The target was a DUF2316 domain-containing protein from Macrococcus, possibly a single domain of a longer chain. The site of interest brought together its N-terminus, a central helix and its aromatic-rich C-terminal end.

Target sequence: MSLSVEERKVTSTELYAHLNDATLSIATIAEHFNLTSQDITAILNIDNSQMSTILPTNEFIHLVWDVRDFINDELRTHGITPKEYSYLKGMKTDYWFLR

The starting design, a helical minibinder of 94 residues: SEEERLRRLFRRALRAMAEFARAIEEGRADPRYERRFEEIFAQNPRLQELFQMLAFFGDPGYEEEALRELGASEEEARLFRRVMRAIMDYQPRR

Co-folded model of the target and the binder:
Amino acid sequence: MSLSVEERKVTSTELYAHLNDATLSIATIAEHFNLTSQDITAILNIDNSQMSTILPTNEFIHLVWDVRDFINDELRTHGITPKEYSYLKGMKTDYWFLR
Amino acid sequence: SEEERLRRLFRRALRAMAEFARAIEEGRADPRYERRFEEIFAQNPRLQELFQMLAFFGDPGYEEEALRELGASEEEARLFRRVMRAIMDYQPRR
């Protein structure tokens, strides 16, 4: 499964929706990952070119999945079941090329 | 050269993917197919990066860059997309 420009836009919208439902701030996520708020925004937009320092593509992909999981975990602590993402489905470890 | 090694490894990985996709279709897939890729990627981490660009980011700019570096023909690119789709559809359900 590959994410086109449109699919990344859909995924970004889904990430922001869950972020809002979890009542998380970008600053809180940035603290957890030891990154800047700019970096978290780039990850939520799924746009490596917006990072403060452009990462190797594989590192950026892993961060997208890890931030997704962090938001989902926070939703679960509030008793909210995350809605399944249209394109970022399952777990990162389900994909042999992401391990 | 490093480019020749990368391209040889890509073609080996693509053949392994085709075998895995056939095994999935025939109902005989097992974990050894995935371990084969781990061995190939251990030989060249850049190959794994390029696979991630091709499999996860379908943006034409990233895809074009990856395919160029891999020396992939149009036929090889189409085969990659077909077999990767089959493998990804299988893995989330496993």

All structures and binding effects described here were computed, and none was measured. The starting design could not be placed reliably on the target. Each round was compared with the parent sequence, the best design up to that point. Residues belong to the binder unless identified as the target's.

## Round 1: F37Y

The replacement F37Y, in helix 2, reduced predicted binding. It added a hydroxyl to the ring, but neither version had a dependable binding geometry to explain the loss.

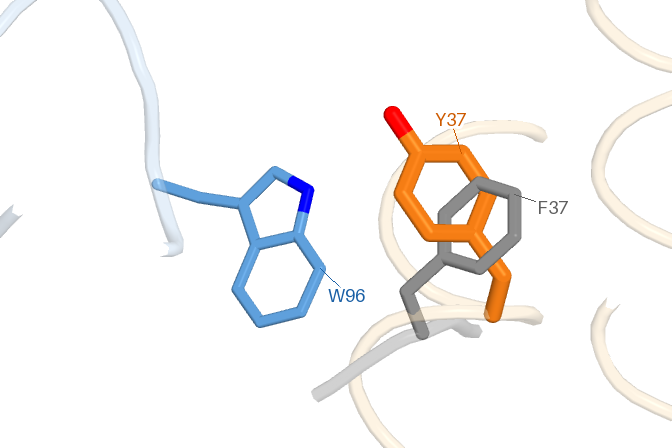
F37Y near target W96, with the old binder overlaid on the new pose, the old side chain gray, the new one orange and the target blue. The close-ups each come from a single predicted structure, whose polar contacts are dashed; the text goes by what most predictions agree on, which may be fewer bonds.

## Round 2: Q52E

With Q52E in helix 3, the design was predicted to bind more weakly. A neutral amide became a negative carboxylate, whose partners remained uncertain.

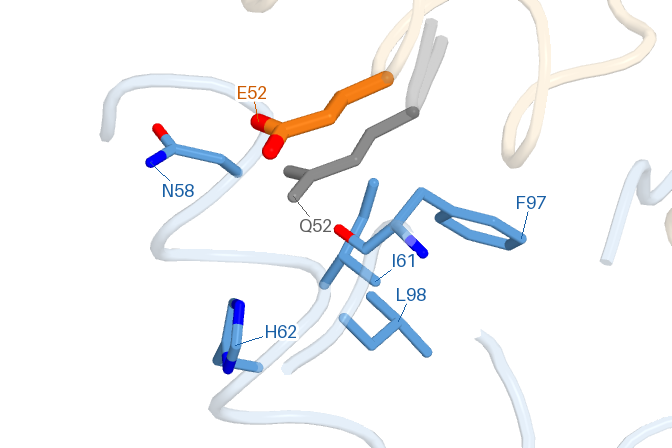
Q52E with target N58, H62, F97 and L98.

## Round 3: E49W

E49W, also in helix 3, was expected to give a weaker binder. Exchanging an acid for a bulky indole left the binder's placement unresolved.

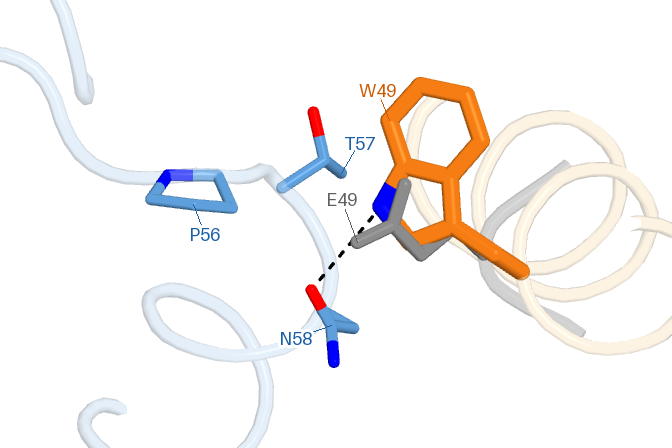
E49W with target P56, T57 and N58.

## Round 4: A55T and F56E

Together, A55T and F56E were predicted to destabilize the complex. Both made helix 3 more polar, but their effects could be neither separated nor traced to contacts.

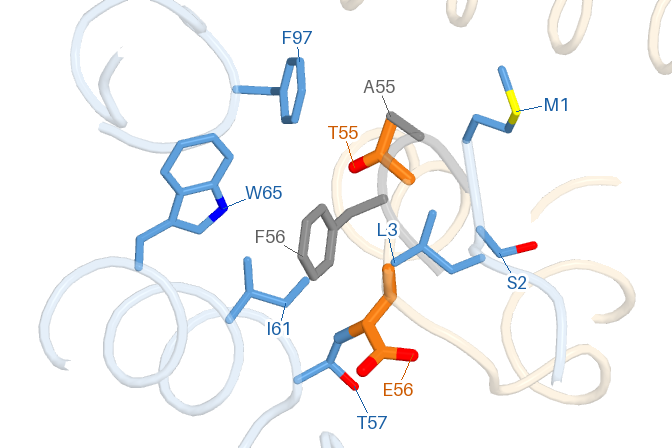
A55T and F56E with target M1, L3, I61, W65 and F97.

## Round 5: F56R

Predicted binding was reduced by F56R. A flexible cation took the place of a hydrophobic ring, again without a well-defined complex.

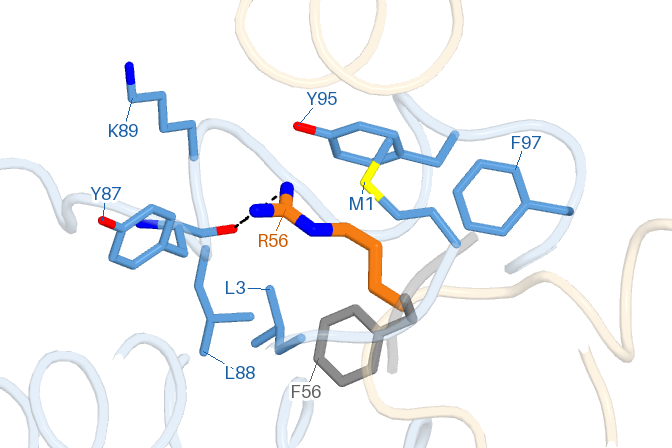
F56R with target M1, L3, L88 and F97.

## Round 6: F56L

The F56L variant was predicted to bind more weakly. Its contacts were uncertain, but since leucine is also nonpolar, hydrophobicity alone seemed insufficient here.

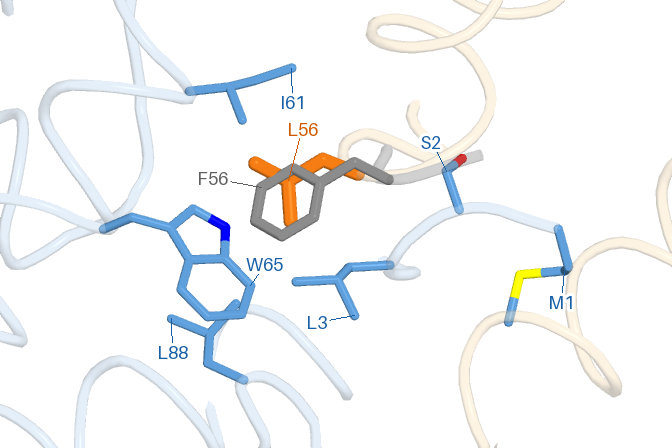
F56L with target L3, I61, W65 and L88.

## Round 7: F41Y and M53Y

Combining F41Y in helix 2 with M53Y in helix 3 reduced predicted binding. Each put a phenol at a nonpolar position, and no reliable interface emerged to show which mattered.

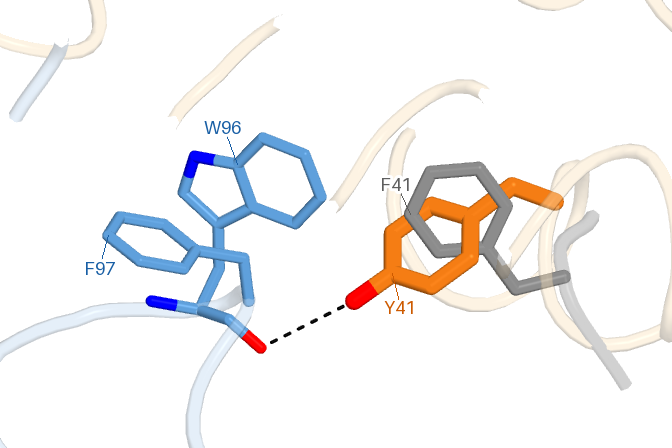
F41Y near target W96 and F97, with the old binder overlaid on the new pose.

## Round 8: F37L

F37L improved predicted binding, and the variant became the parent sequence. The binder now took a defined position, with L37 of helix 2 resting against target W96. Given the loss with tyrosine, a smaller aliphatic side chain probably fitted beside this indole better than a ring did.

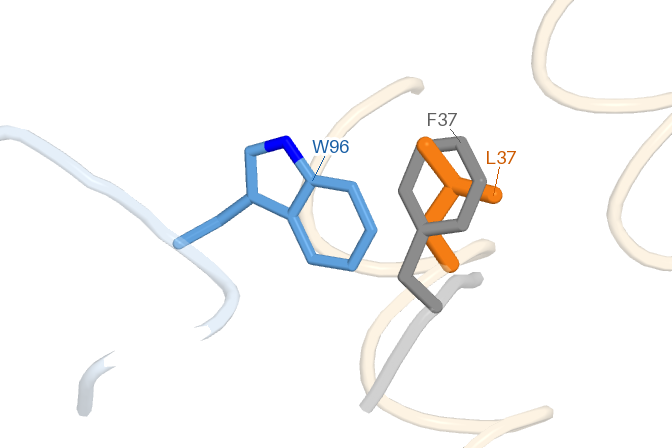
F37L with target W96.

## Round 9: E49H

E49H was predicted to destabilize the complex. E49 had only grazed target N58, yet with histidine the binder's position became uncertain. So light a contact did not readily explain the loss.

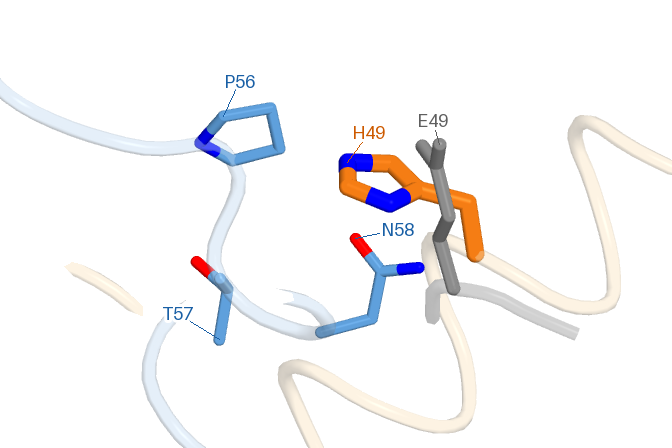
E49H with target P56, T57 and N58.

## Round 10: A42S and F56L

The design carrying A42S and F56L was expected to be a weaker binder. In the parent sequence, A42 of helix 2 had no persistent target contact. F56 nestled among target M1, L3, I46, I61, V64 and L88, and its backbone hydrogen-bonded to that of target L3. The variant lost this defined arrangement. Leucine may have underfilled the hydrophobic pocket, consistent with round 6, although serine could also have contributed.

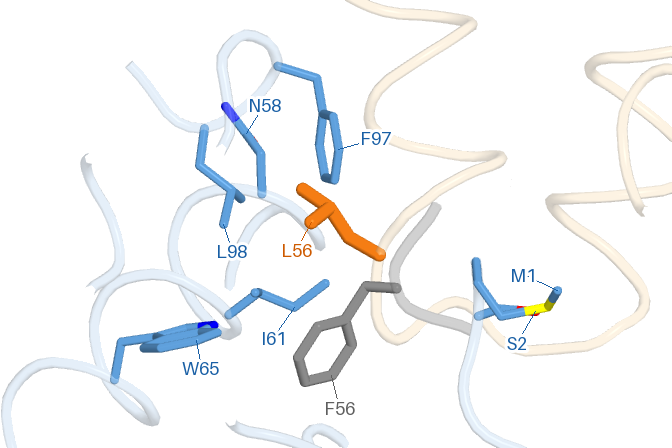
F56L with target M1, I61, W65 and F97.

## Round 11: Q52I

Q52I reduced predicted binding. Q52 had lain against target F97 and L98 while hydrogen-bonding to the backbone of the former. An isoleucine side chain cannot make that bond, a plausible reason why the variant had no settled orientation. The glutamate tried earlier likewise lacked the amide's hydrogen-bond donor.

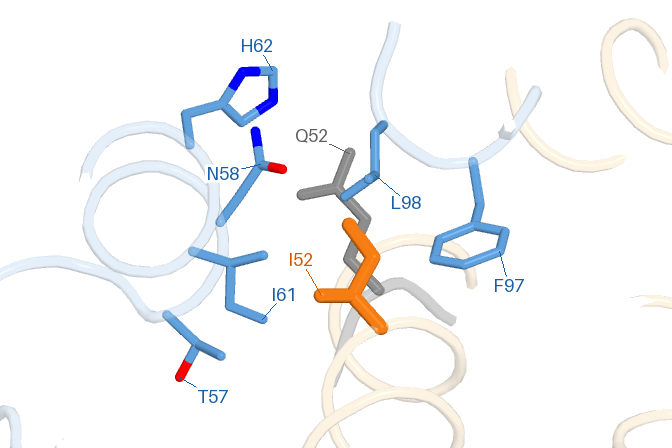
Q52I with target H62, F97 and L98.

## Round 12: F56R and R94L

With F56R and R94L, the design was predicted to bind far more weakly. Replacing the terminal R94 removed a positive charge near target R99, which in principle should have eased repulsion. However, F56R put a charge where the ring had occupied a nonpolar pocket, and no clear binding mode survived. Round 5 made F56R the likelier cause, though this pair did not isolate it.

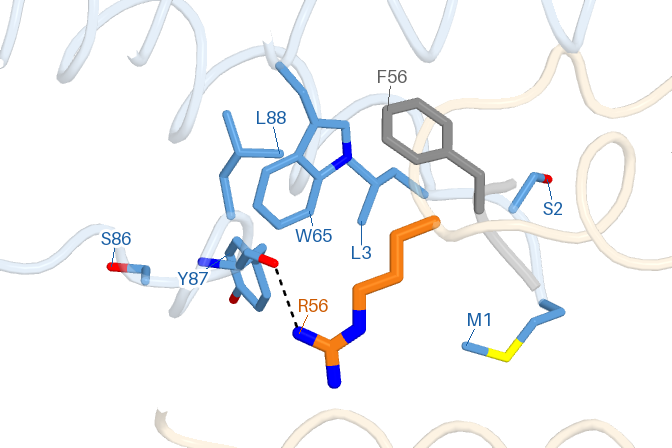
F56R with target M1, L3, W65 and L88.

## Round 13: E34W and F41W

E34W and F41W, both in helix 2, were predicted to destabilize the complex. The original residues had each touched target W96, and E34 had formed a salt bridge with target R99. The variant could not be positioned with confidence, perhaps through loss of the charge pair, crowding by the larger rings, or both.

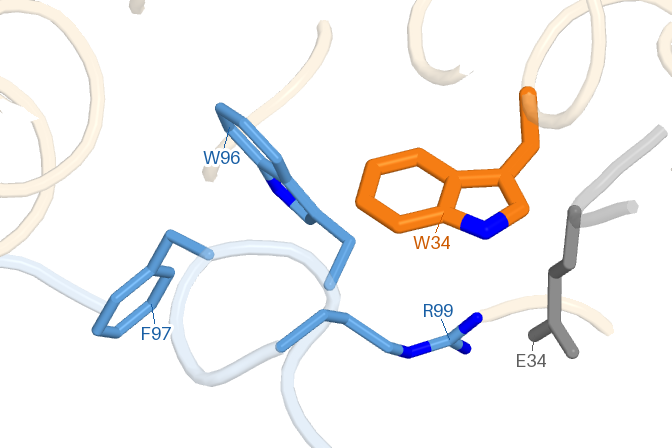
E34W with target W96, F97 and R99.

## Round 14: I87L

I87L, in helix 5, was expected to yield a weaker binder. I87 had made only marginal contact with target W96, yet its isomer left the interface ill-defined. Side-chain branching may have mattered within the binder, but the target contacts offered little explanation.

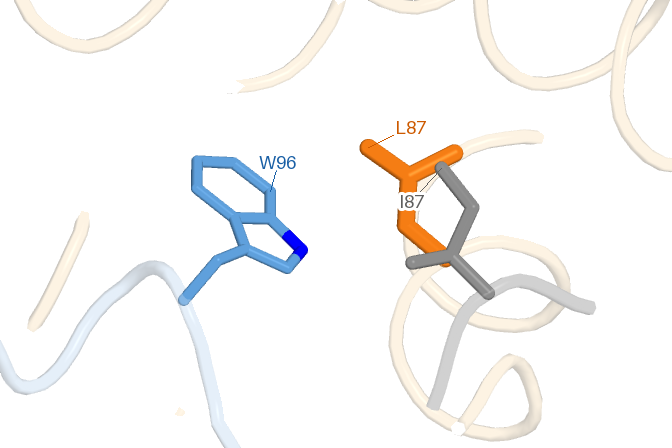
I87L with target W96.

## Round 15: M53I

M53I greatly improved predicted binding and joined F37L in the parent sequence. Both methionine and isoleucine leaned on target T57 from helix 3, so the contact changes lay elsewhere. M17 and F51 gained packing against target W96, and F41 against target F97, while E34 lost its packing against target W96. The shorter, less flexible isoleucine may have seated the helices better around these aromatic residues.

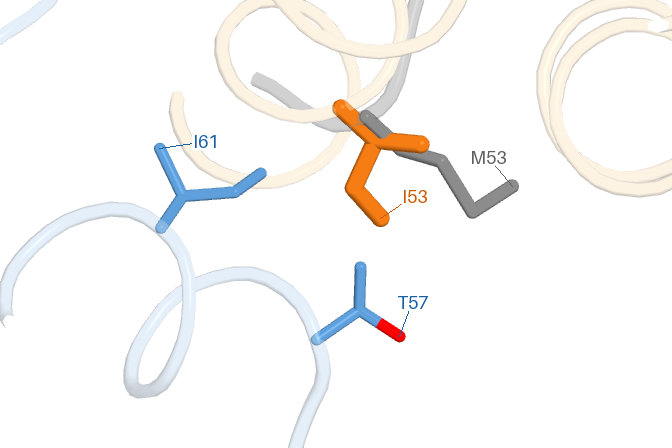
M53I with target T57 and I61.

## Round 16: F57L and P92V

Introducing F57L and P92V sharply reduced predicted binding. F57, in the loop after helix 3, had spanned target R8, T57 and I61. Leucine kept only target T57 and added a backbone hydrogen bond to target S2. In helix 5, P92 had touched target K89 and Y95, whereas valine reached only the lysine.

Nearby, F56 shifted from target L3 and I46 toward target W65, F97 and L98, and L54 lost its backbone hydrogen bond to target S2. The F57 ring may have helped hold this segment in register, although the replacements were not tested separately.

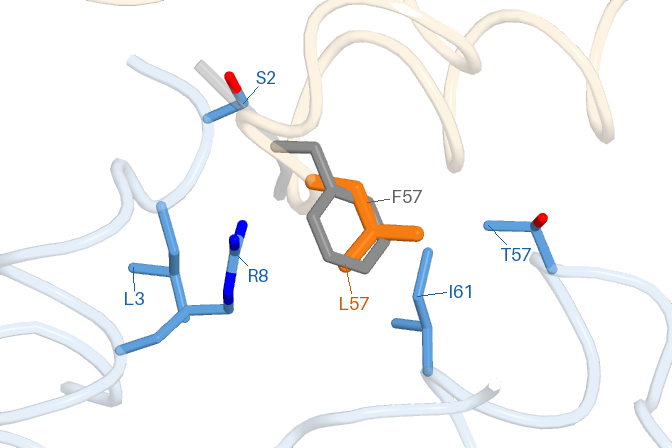
F57L with target S2, R8, T57 and I61.

## Round 17: L67F and P92V

With L67F and P92V, the design was predicted to bind more tightly, and both replacements were kept. Position 67, in helix 4, made no lasting target contact before or after, and V92 again retained target K89 without target Y95. Q91 gained packing against target W96, while E38, M84 and I87 lost theirs.

F67 may have acted through the binder's own fold, but neither replacement could be credited alone. The presence of P92V in an improved design did suggest that F57L had been the main liability in round 16.

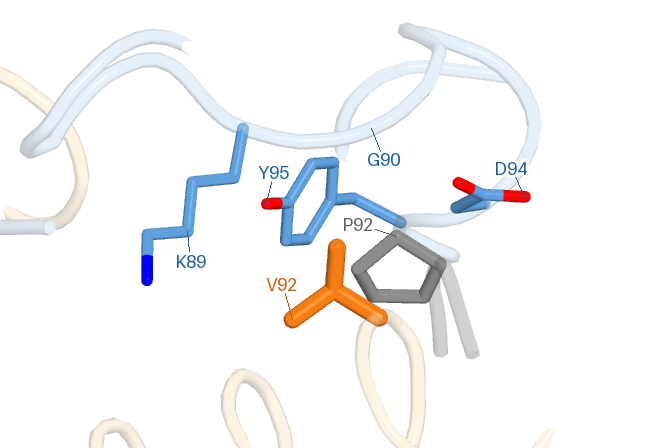
P92V with target K89, G90, D94 and Y95.

## The resulting design

The best sequence overall: SEEERLRRLFRRALRAMAEFARAIEEGRADPRYERRLEEIFAQNPRLQELFQILAFFGDPGYEEEAFRELGASEEEARLFRRVMRAIMDYQVRR

It carried F37L, M53I, L67F and P92V, had a confidently modelled interface, and was expected to be a far stronger binder than the starting design.

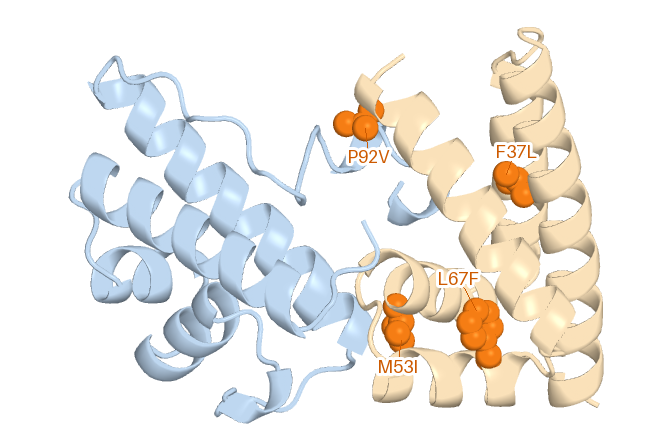
The whole final complex, with the target pale blue, the binder pale orange and side chains differing from the start as orange spheres.

The predictions favored phenylalanine at binder position 56, filling the pocket lined by target L3, I46, I61, V64 and L88, and probably at position 57, against target R8, T57, F60 and I61. Backbone hydrogen bonds from L54, A55, F56 and G58 tied this segment to target S2 and L3. Target W96 and F97 were met by a nonpolar surface of M17, L37, F41, F51, A55, M84 and M88. The best-supported gains came from branched aliphatic residues, leucine at 37 and isoleucine at 53, while F67 and V92 were favored only as a pair.

Polar partners completed the modelled interface. Q52 hydrogen-bonded to target H62 and the backbone of target F97, and Q91 to the backbone of target D94 and W96. Among the acids, E34 and E38 paired with target R99, and D59 with target R8. Of these polar positions, only 52 was varied alone.

The predictions disfavored charge or a smaller side chain at 56, loss of the amide at 52, tyrosine at 37 and, in paired replacements, larger rings at 34, 41 and 53. They also favored keeping E49 and I87, even though both touched the target only lightly.